Interviewer: What surface of the target does the binder cover?

Designer: A helical stretch, the strands beside it and the neighbouring loops of a nuclear transport factor 2 family protein from a Dehalococcoidia bacterium. The binder is a nanobody. All structures and binding effects here are computed from a model's view of the interface, not measured.

Interviewer: The target sequence is: MATETASPTTLDTLIEERDITRVLMLYARAIDRIDPELLKSCFHPDAVLRYGDDTTPEAFAANAPNGLGAYRFTQHRVGNVIIDIEGDFAWCESYCLARHRIPSGEGKVDVDFLWGGRYVDRFERRNGEWRILRRTVVHDYTRYDPVTETWPGAPAFTQGQHSTDDIVYQR

The starting nanobody is: QLQLVESGGGLVQAGGSMRLSCAASRNTFGDLVGWHRQAPGKQRELVAKILWLHTEYADSVKGRFTISRDNTKNTVYLQMNSLKVEDTAVYYCAALLAPSFSEYWGQGTQVTVSS

Here is the predicted structure of the unmutated complex.
Amino acid sequence: MATETASPTTLDTLIEERDITRVLMLYARAIDRIDPELLKSCFHPDAVLRYGDDTTPEAFAANAPNGLGAYRFTQHRVGNVIIDIEGDFAWCESYCLARHRIPSGEGKVDVDFLWGGRYVDRFERRNGEWRILRRTVVHDYTRYDPVTETWPGAPAFTQGQHSTDDIVYQR
Amino acid sequence: QLQLVESGGGLVQAGGSMRLSCAASRNTFGDLVGWHRQAPGKQRELVAKILWLHTEYADSVKGRFTISRDNTKNTVYLQMNSLKVEDTAVYYCAALLAPSFSEYWGQGTQVTVSS
């Protein structure tokens, strides 16, 4: 069973798991803020990304602004993370619920496209840094939700930006 | 691999209409599909795009061109009305696949608008 090859829980493995988890969190930020340099940084340059078709980090990051920019916003929620560390490699399963707001034409309500799936990742530590070496995107479900109501109070809040203009980049 | 094949181009008089078709090897609903054009000596430009139910158009064609799709035929259309000589170009269909963002292009079809 694979658990016999995984490192036991120690203080060092907790630190490594935290570092791997941060890469997953930075991936979600990079997608939702359309930050191609941050997106590339989540992967080793020689990584293989299986998002239906296979692609590379360079190609994925180069094309992401066009693909993601078509939505009013996206929100990727990554969680339920299981990490099995074996030396300089780690196997990781995480769940993703991704909401994409599809703008509709004048006089039509927007539609939210929800994707539920998993990232099955192999990480590698190189020069002290964990990055994704292989990612398989596993599809579980989709859902389309018409946006029939909006909260009138929402404009009073700081608005999220689908760009690096977001407040998260202001320190 | 996604394959895209354009058809429907040709010669048309100014003020006329023409419909281009982009047949895909599979359903592209949910992918970003667009029509681009390149006139001689000019840069390729986006003309229209469709993602799910959303459409967008270049200002130069807004009100004259309509992008649509028929998911039962795996085909995206560009209806071009009130054609002008300046619409003369090679028209390309392109798709940016979600979620990989892999990009695929058709071979192009010539549209020539005569005065």
């Amino acid at each position: 069973m694979a658990t016999e090859t995984a490192s036991p829980t120690t203080l060092d493995t907790l630190i490594e798991e935290r570092d791997i988890t941060r890469v997953l969190m930075l991936y979600a930020r990079a997608i939702d803020r359309i930050d191609p340099e941050l997106l590339k940084s989540c992967f080793h340059p020689d990584a293989v990304l299986r998002y239906g078709d296979d692609t590379t980090p360079e190609a994925f990051a180069a094309n992401a602004p066009n693909g993601l920019g078509a939505y009013r916003f996206t929100q990727h929620r990554v969680g339920n993370v299981i990490i099995d560390i074996e030396g300089d490699f780690a196997w990781c399963e995480s769940y993703c619920l991704a909401r994409h707001r599809i703008p509709s034409g004048e006089g039509k309500v927007d539609v939210d496209f929800l994707w539920g799936g998993r990232y099955v990742d192999r990480f590698e530590r190189r020069n002290g840094e964990w990055r994704i070496l292989r990612r398989t995107v596993v599809h579980d479900y989709t859902r389309y939700d018409p946006v029939t109501e909006t909260w009138p109070g929402a404009p009073a809040f700081t608005q999220g930006q689908h760009s690096t203009d977001d407040i998260v980049y202001q320190r | 691999q996604l394959q895209l094949v354009e058809s429907g181009g040709g010669l048309v008089q100014a003020g006329g209409s023409m419909r281009l078709s982009c047949a895909a090897s599979r359903n592209t609903f949910g992918d970003l599909v667009g029509w681009h054009r390149q006139a001689p000596g000019k840069q390729r430009e986006l003309v229209a795009k469709i993602l799910w139910l959303h459409t967008e158009y270049a200002d130069s064609v807004k009100g004259r061109f309509t992008i649509s799709r028929d998911n039962t035929k795996n085909t995206v259309y560009l209806q071009m009305n009130s054609l002008k000589v300046e619409d003369t170009a090679v028209y390309y269909c392109a798709a940016l696949l979600a979620p990989s963002f892999s990009e695929y292009w058709g071979q192009g079809t010539q549209v020539t608008v005569s005065s």

Numbering runs sequentially along each chain, with no antibody scheme. Each step swaps binder residues in the current lead, the best design so far. What does S to M at position 100 do?

Designer: Predicted binding is about the same, so serine stays. This CDR3 residue rests against target Y51. Methionine also reaches target F60, but the added contact brings no evident benefit.

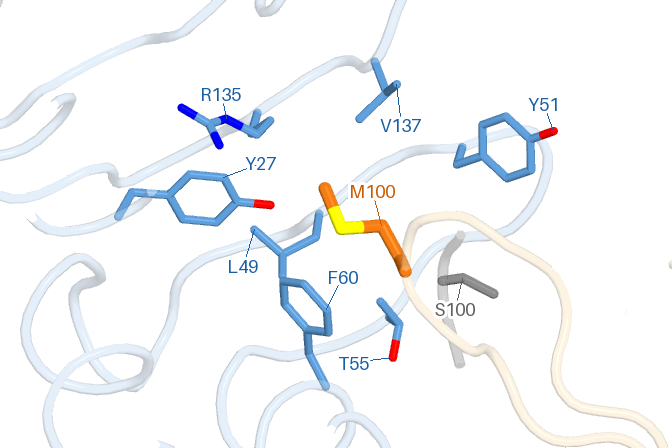
S to M at binder position 100, with the old side chain gray, the new one orange and target residues, including Y51, T55 and F60, blue. Dashes in these pictures mark polar contacts in a single prediction; the text follows the consensus of the predictions, so the two can differ.

Interviewer: What about W to Y at position 52, in CDR2?

Designer: Predicted binding is stronger, and this becomes the current lead. Tryptophan hydrogen-bonds to target Y71 and lies against I102, F113 and Y144. Tyrosine keeps target I102 and Y144, trading the others for V111. Binder L51 now reaches target I102 and binder R26 forms a salt bridge with target D53, while binder F101 leaves target F60. The smaller ring may let the loop settle better.

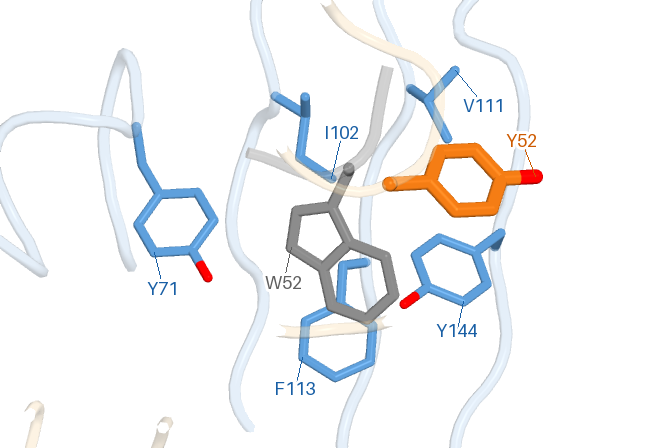
W to Y at position 52, with target Y71, I102, V111, F113 and Y144.

Interviewer: And S to G at position 100?

Designer: The calculation has no real preference, and the lead stands. Glycine only grazes target Y51, where serine sat against it, and binder F101 regains target F60. This side chain seems to contribute little.

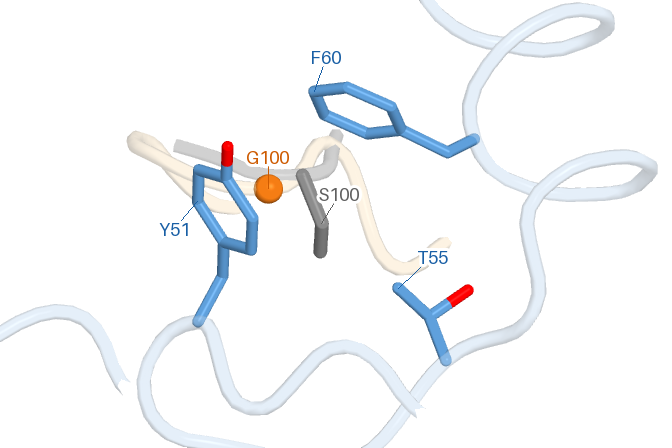
S to G at position 100, near target Y51, T55 and F60.

Interviewer: How does F to L at position 29 fare together with F to N at position 101?

Designer: The pair is disfavored by the calculation. Position 29, in CDR1, just brushes target Y144 either way. In CDR3, asparagine keeps the backbone hydrogen bond to target N63 and meets F60, but loses G67 and L68. Taking the ring off that helix is a plausible cost.

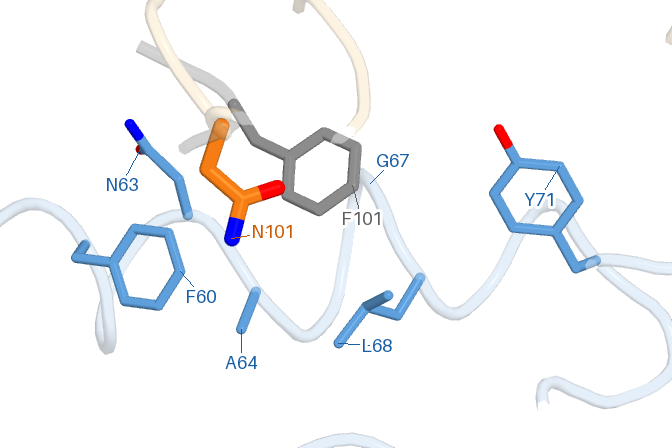
F to N at position 101, with target F60, N63, G67 and L68.

Interviewer: What does F to L at position 29 do alone?

Designer: It leaves predicted binding essentially unchanged and is not kept. Contact with target Y144 stays marginal, and binder R26 loses its salt bridge without apparent cost. That points to the swap at 101 as the source of the previous loss.

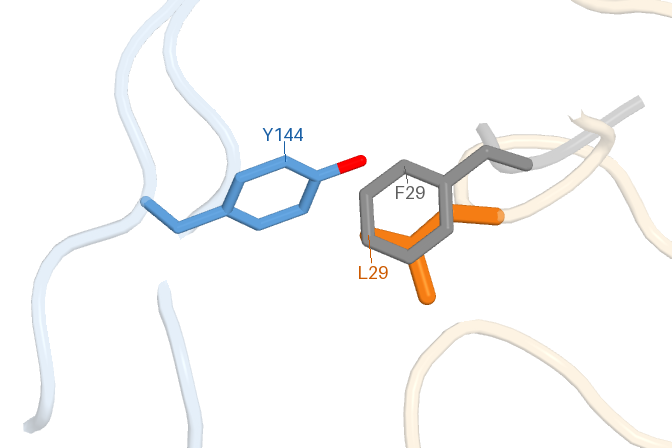
F to L at position 29, beside target Y144.

Interviewer: Take Y to P at position 52 with S to D at position 102.

Designer: Predicted binding is much weaker. In the lead, binder Y52 meets target I102, V111 and Y144, while binder S102 skims target T55 and N63. The variant cannot be placed reliably, so it offers no contacts to compare. Proline removes the aromatic ring and restricts the backbone, and aspartate adds a charge; either could matter.

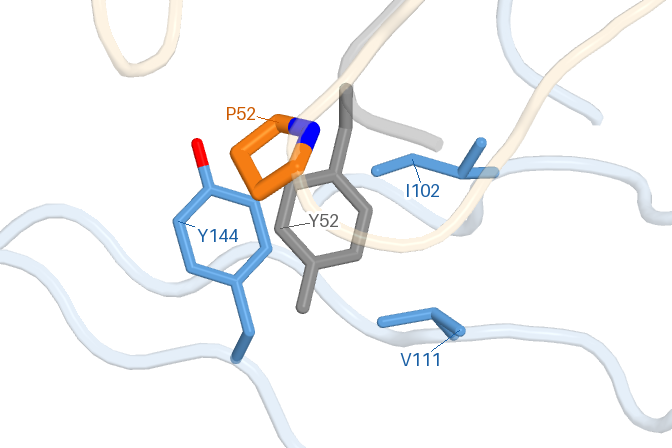
Y to P at position 52, with target I102, V111 and Y144.

Interviewer: What happens with E to Y at position 56 and P to E at position 99?

Designer: They come out level with the lead in the calculation, and neither is carried forward. Position 56, previously without a stable partner, hydrogen-bonds to the backbone of target P103, while binder H54 shifts from there to target V109 and V111. Position 99 exchanges packing against target Y51 for a hydrogen bond to target H100. New hydrogen bonds need not bring a net gain, since polar groups give up water to form them.

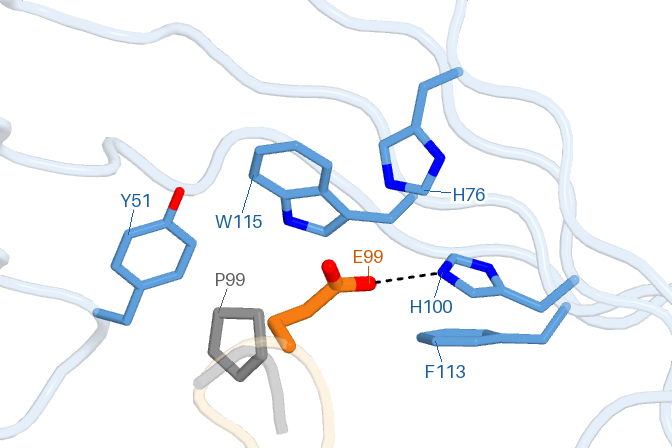
P to E at position 99, near target Y51, H100, F113 and W115.

Interviewer: And F to I at position 29 with Y to L at position 52?

Designer: This step gives weaker predicted binding. Isoleucine loses the faint contact with target Y144, and leucine meets the same three target residues as tyrosine, so the contacts explain little. Leucine may fill the space less well than a flat ring, but the swaps are not separated.

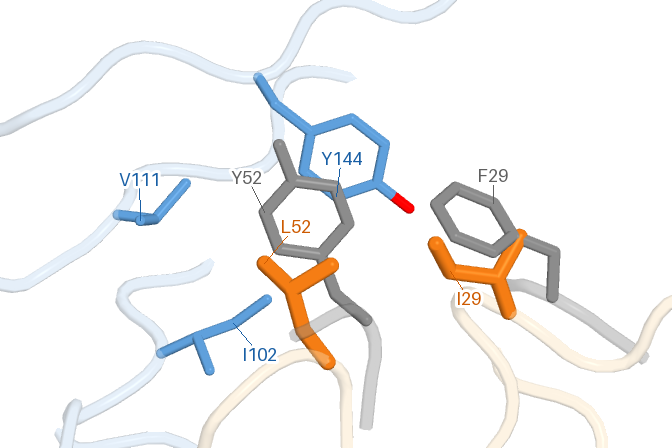
Y to L at position 52 and F to I at position 29, with target I102, V111 and Y144.

Interviewer: What about L to D at position 51?

Designer: The calculation strongly disfavors it. This CDR2 leucine lies against target A70, Y71 and I102, whereas the aspartate variant has no dependable placement. Burying a charge on that largely nonpolar patch is probably costly.

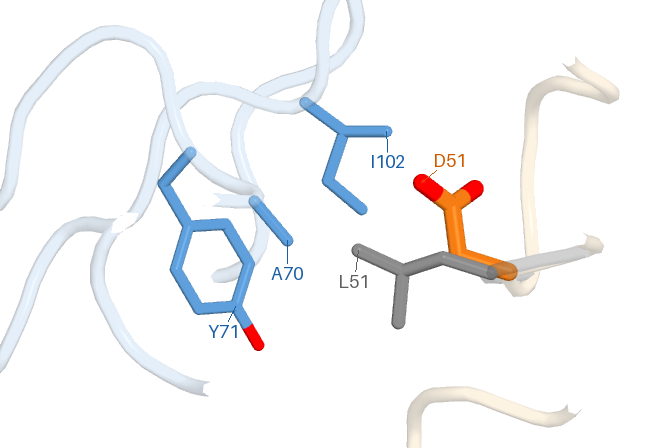
L to D at position 51, laid onto the earlier design's pose, with target A70, Y71 and I102.

Interviewer: How does Y to F at position 52 compare?

Designer: Binding is predicted to be weaker. Phenylalanine keeps target I102 and Y144 but meets F113 instead of V111. Binder L51 loses target I102, and the binder's R26 salt bridge goes, much as with tryptophan. Tyrosine's hydroxyl seems to matter, although no hydrogen bond to the target appears to explain why.

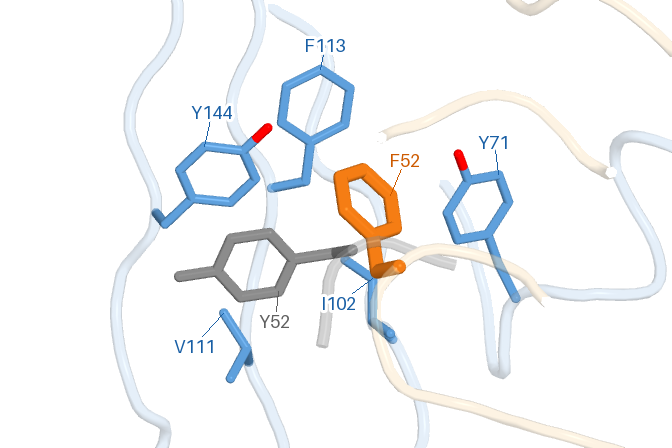
Y to F at position 52, with target I102, V111, F113 and Y144.

Interviewer: And L to I at position 51?

Designer: That swap is disfavored by the calculation, so leucine stays. Of the target's A70, Y71 and I102, isoleucine holds only Y71. It is similarly nonpolar but branches closer to the backbone, which suggests that shape counts here too.

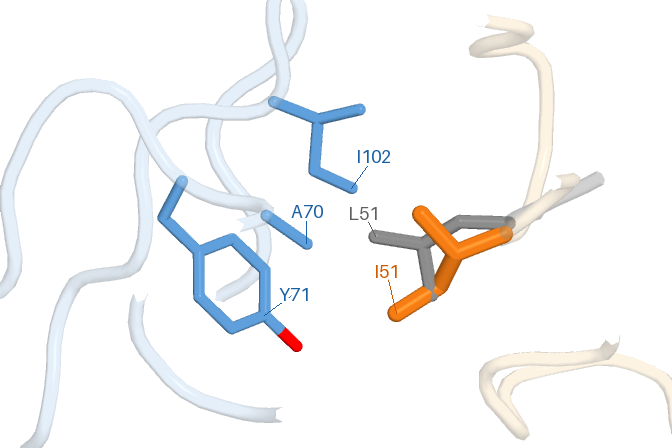
L to I at position 51, beside target A70, Y71 and I102.

Interviewer: What comes of R to Y at position 26 with Y to W at position 52?

Designer: Far weaker predicted binding. The swaps replace the arginine paired with target D53 and the tyrosine on target I102, V111 and Y144, and no trustworthy arrangement emerges. Tryptophan alone gave a smaller deficit earlier, so the swap at 26 probably adds to it. The salt bridge is an incomplete explanation, having been lost harmlessly before.

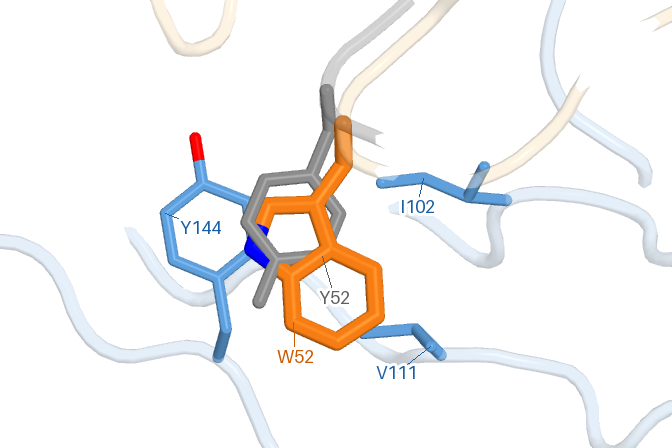
Y to W at position 52, with target I102, V111 and Y144.

Interviewer: What does S to M at position 100 do now that the binder carries Y52?

Designer: Again predicted binding holds steady, and serine remains. Methionine keeps target Y51 and adds T55 and F60. With glycine, serine and methionine faring alike, the position looks tolerant.

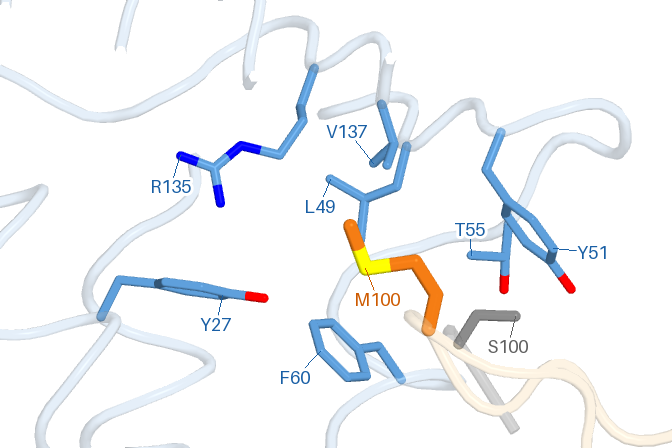
S to M at position 100, near target Y51, T55 and F60.

Interviewer: How about L to N at position 96 with F to Y at position 101?

Designer: The calculation favors the pair, and both enter the current lead. Leucine rested on target N66, while asparagine only skims N63, N66 and G67. Tyrosine keeps target N63, G67 and L68 and adds A64 and Y71, but lacks the backbone hydrogen bond to N63. This step alone cannot say which CDR3 swap helps.

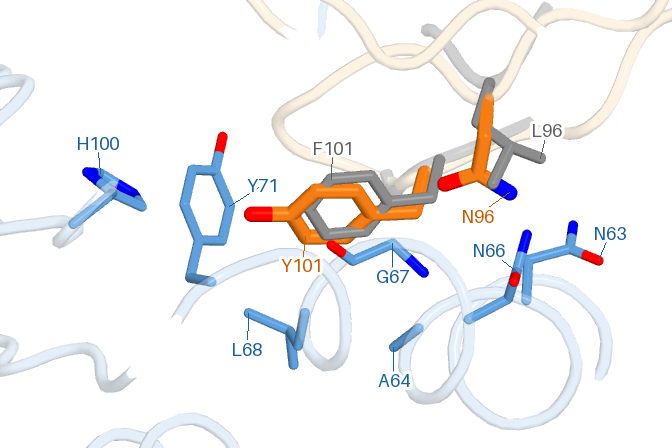
F to Y at position 101 and L to N at position 96, with target N63, A64, N66, G67, L68 and Y71.

Interviewer: And Y to F at position 101, leaving binder N96 in place?

Designer: There is little change in predicted binding, so tyrosine stays. Phenylalanine trades target Y71 for F60 and restores the backbone bond to N63. Binder N96 now hydrogen-bonds to the backbone of target N63, and binder E103 engages target N63 and N66. Since either ring serves, the previous gain seems to come mainly from asparagine.

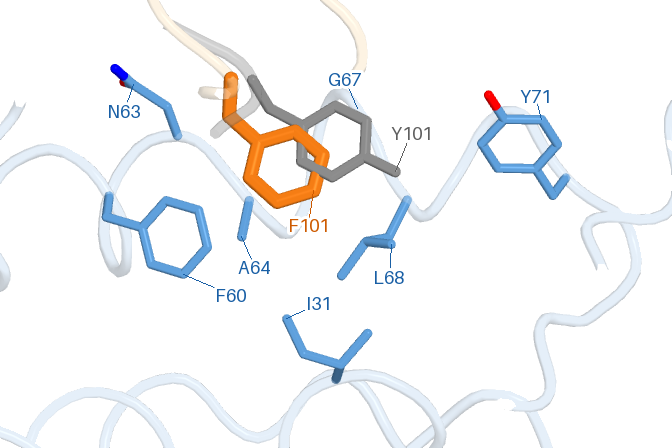
Y to F at position 101, with target F60, N63, A64, G67, L68 and Y71.

Interviewer: What does P to L at position 99 do?

Designer: Predicted binding is much stronger, making this the current lead. Proline sat against target Y51, whereas leucine reaches target W115 on a strand. Binder N96 gains the hydrogen bond to the backbone of target N63, binder Y101 meets target F60, and binder E103 meets target N63. Leucine may both cover nonpolar surface and let CDR3 settle along the helix. Removing proline is probably not enough, since glutamate brought no gain in its earlier pairing.

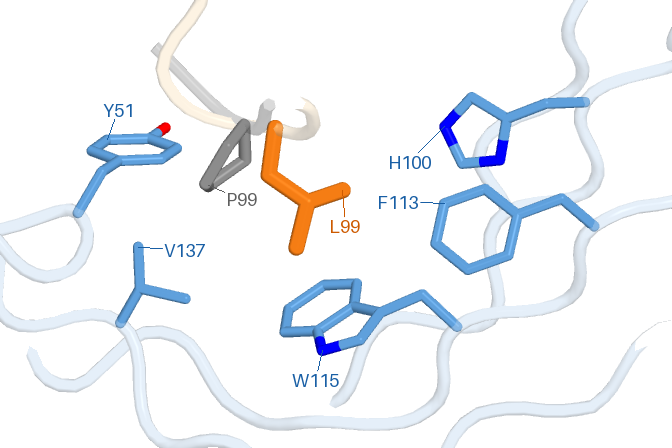
P to L at position 99, near target Y51, H100, F113 and W115.

Interviewer: And N to L at position 96?

Designer: It weakens predicted binding, so asparagine is retained. Leucine leans on target N66, but its side chain cannot hydrogen-bond to the backbone of target N63. Binder E103 also loses target N63 and N66, though binder Y101 gains a backbone bond. A small polar residue appears to suit this polar part of the helix better.

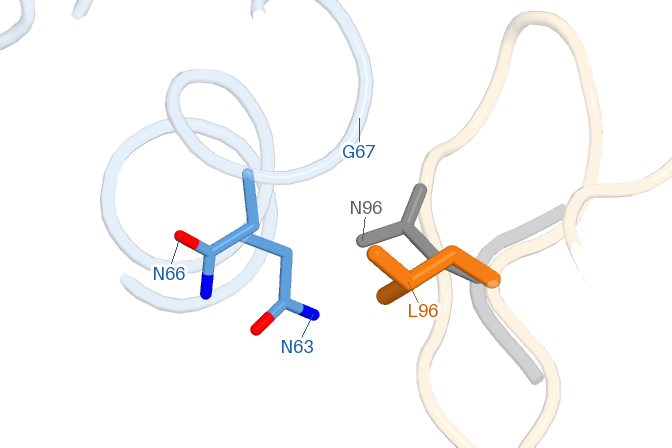
N to L at position 96, beside target N63, N66 and G67.

Interviewer: What about L to H at position 32 with Y to V at position 52?

Designer: The combination is disfavored by the calculation. In CDR1, histidine keeps target A70 but loses N66, while in CDR2 valine keeps target I102 and Y144 but loses V111. Binder L51 also leaves target A70, and binder N96 loses its hydrogen bond. Looser packing is a likely cause, but neither swap can be singled out.

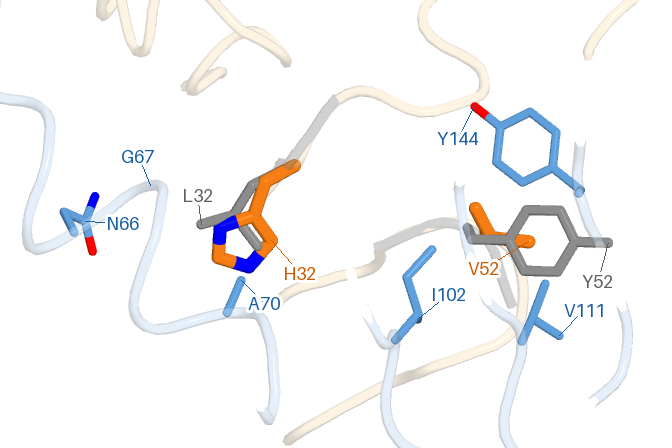
Y to V at position 52 and L to H at position 32, with target N66, A70, I102, V111 and Y144.

Interviewer: Which design comes out best overall?

Designer: The one carrying W to Y at position 52, L to N at position 96, P to L at position 99 and F to Y at position 101. Its predicted binding is much stronger than the starting design's, and its interface is modelled with confidence.

Its sequence is: QLQLVESGGGLVQAGGSMRLSCAASRNTFGDLVGWHRQAPGKQRELVAKILYLHTEYADSVKGRFTISRDNTKNTVYLQMNSLKVEDTAVYYCAANLALSYSEYWGQGTQVTVSS

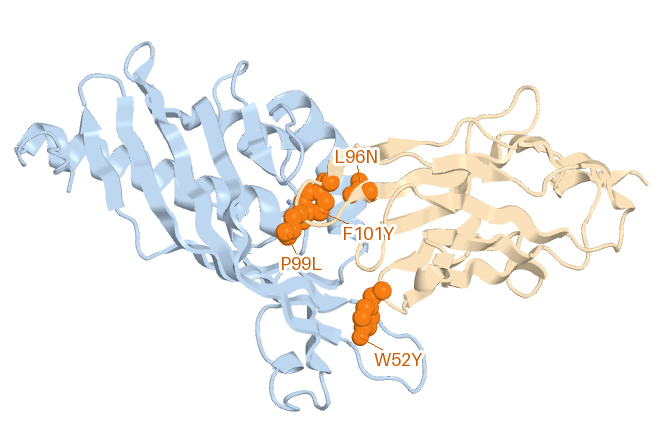
The whole final complex, with the target pale blue, the binder pale orange and side chains that differ from the start as orange spheres.

Interviewer: So what does this target want from a binder?

Designer: In CDR2, the predictions favor leucine at 51 against target A70, Y71 and I102, and tyrosine at 52 against target I102, V111 and Y144. In CDR3, they favor leucine at 99 reaching target W115, asparagine at 96 by the backbone of target N63, and either phenylalanine or tyrosine at 101 along the helix. Around these, binder L32 meets target N66 and A70, binder H54 bonds to target P103, binder E103 to target N66, and binder Q1 and Y104 to target D53, though none is varied alone.

Binder position 100 is forgiving, and 29 accepts leucine. The predictions argue against aspartate or isoleucine at 51, leucine at 96, asparagine in place of the ring at 101, and replacing tyrosine at 52, even with another aromatic residue.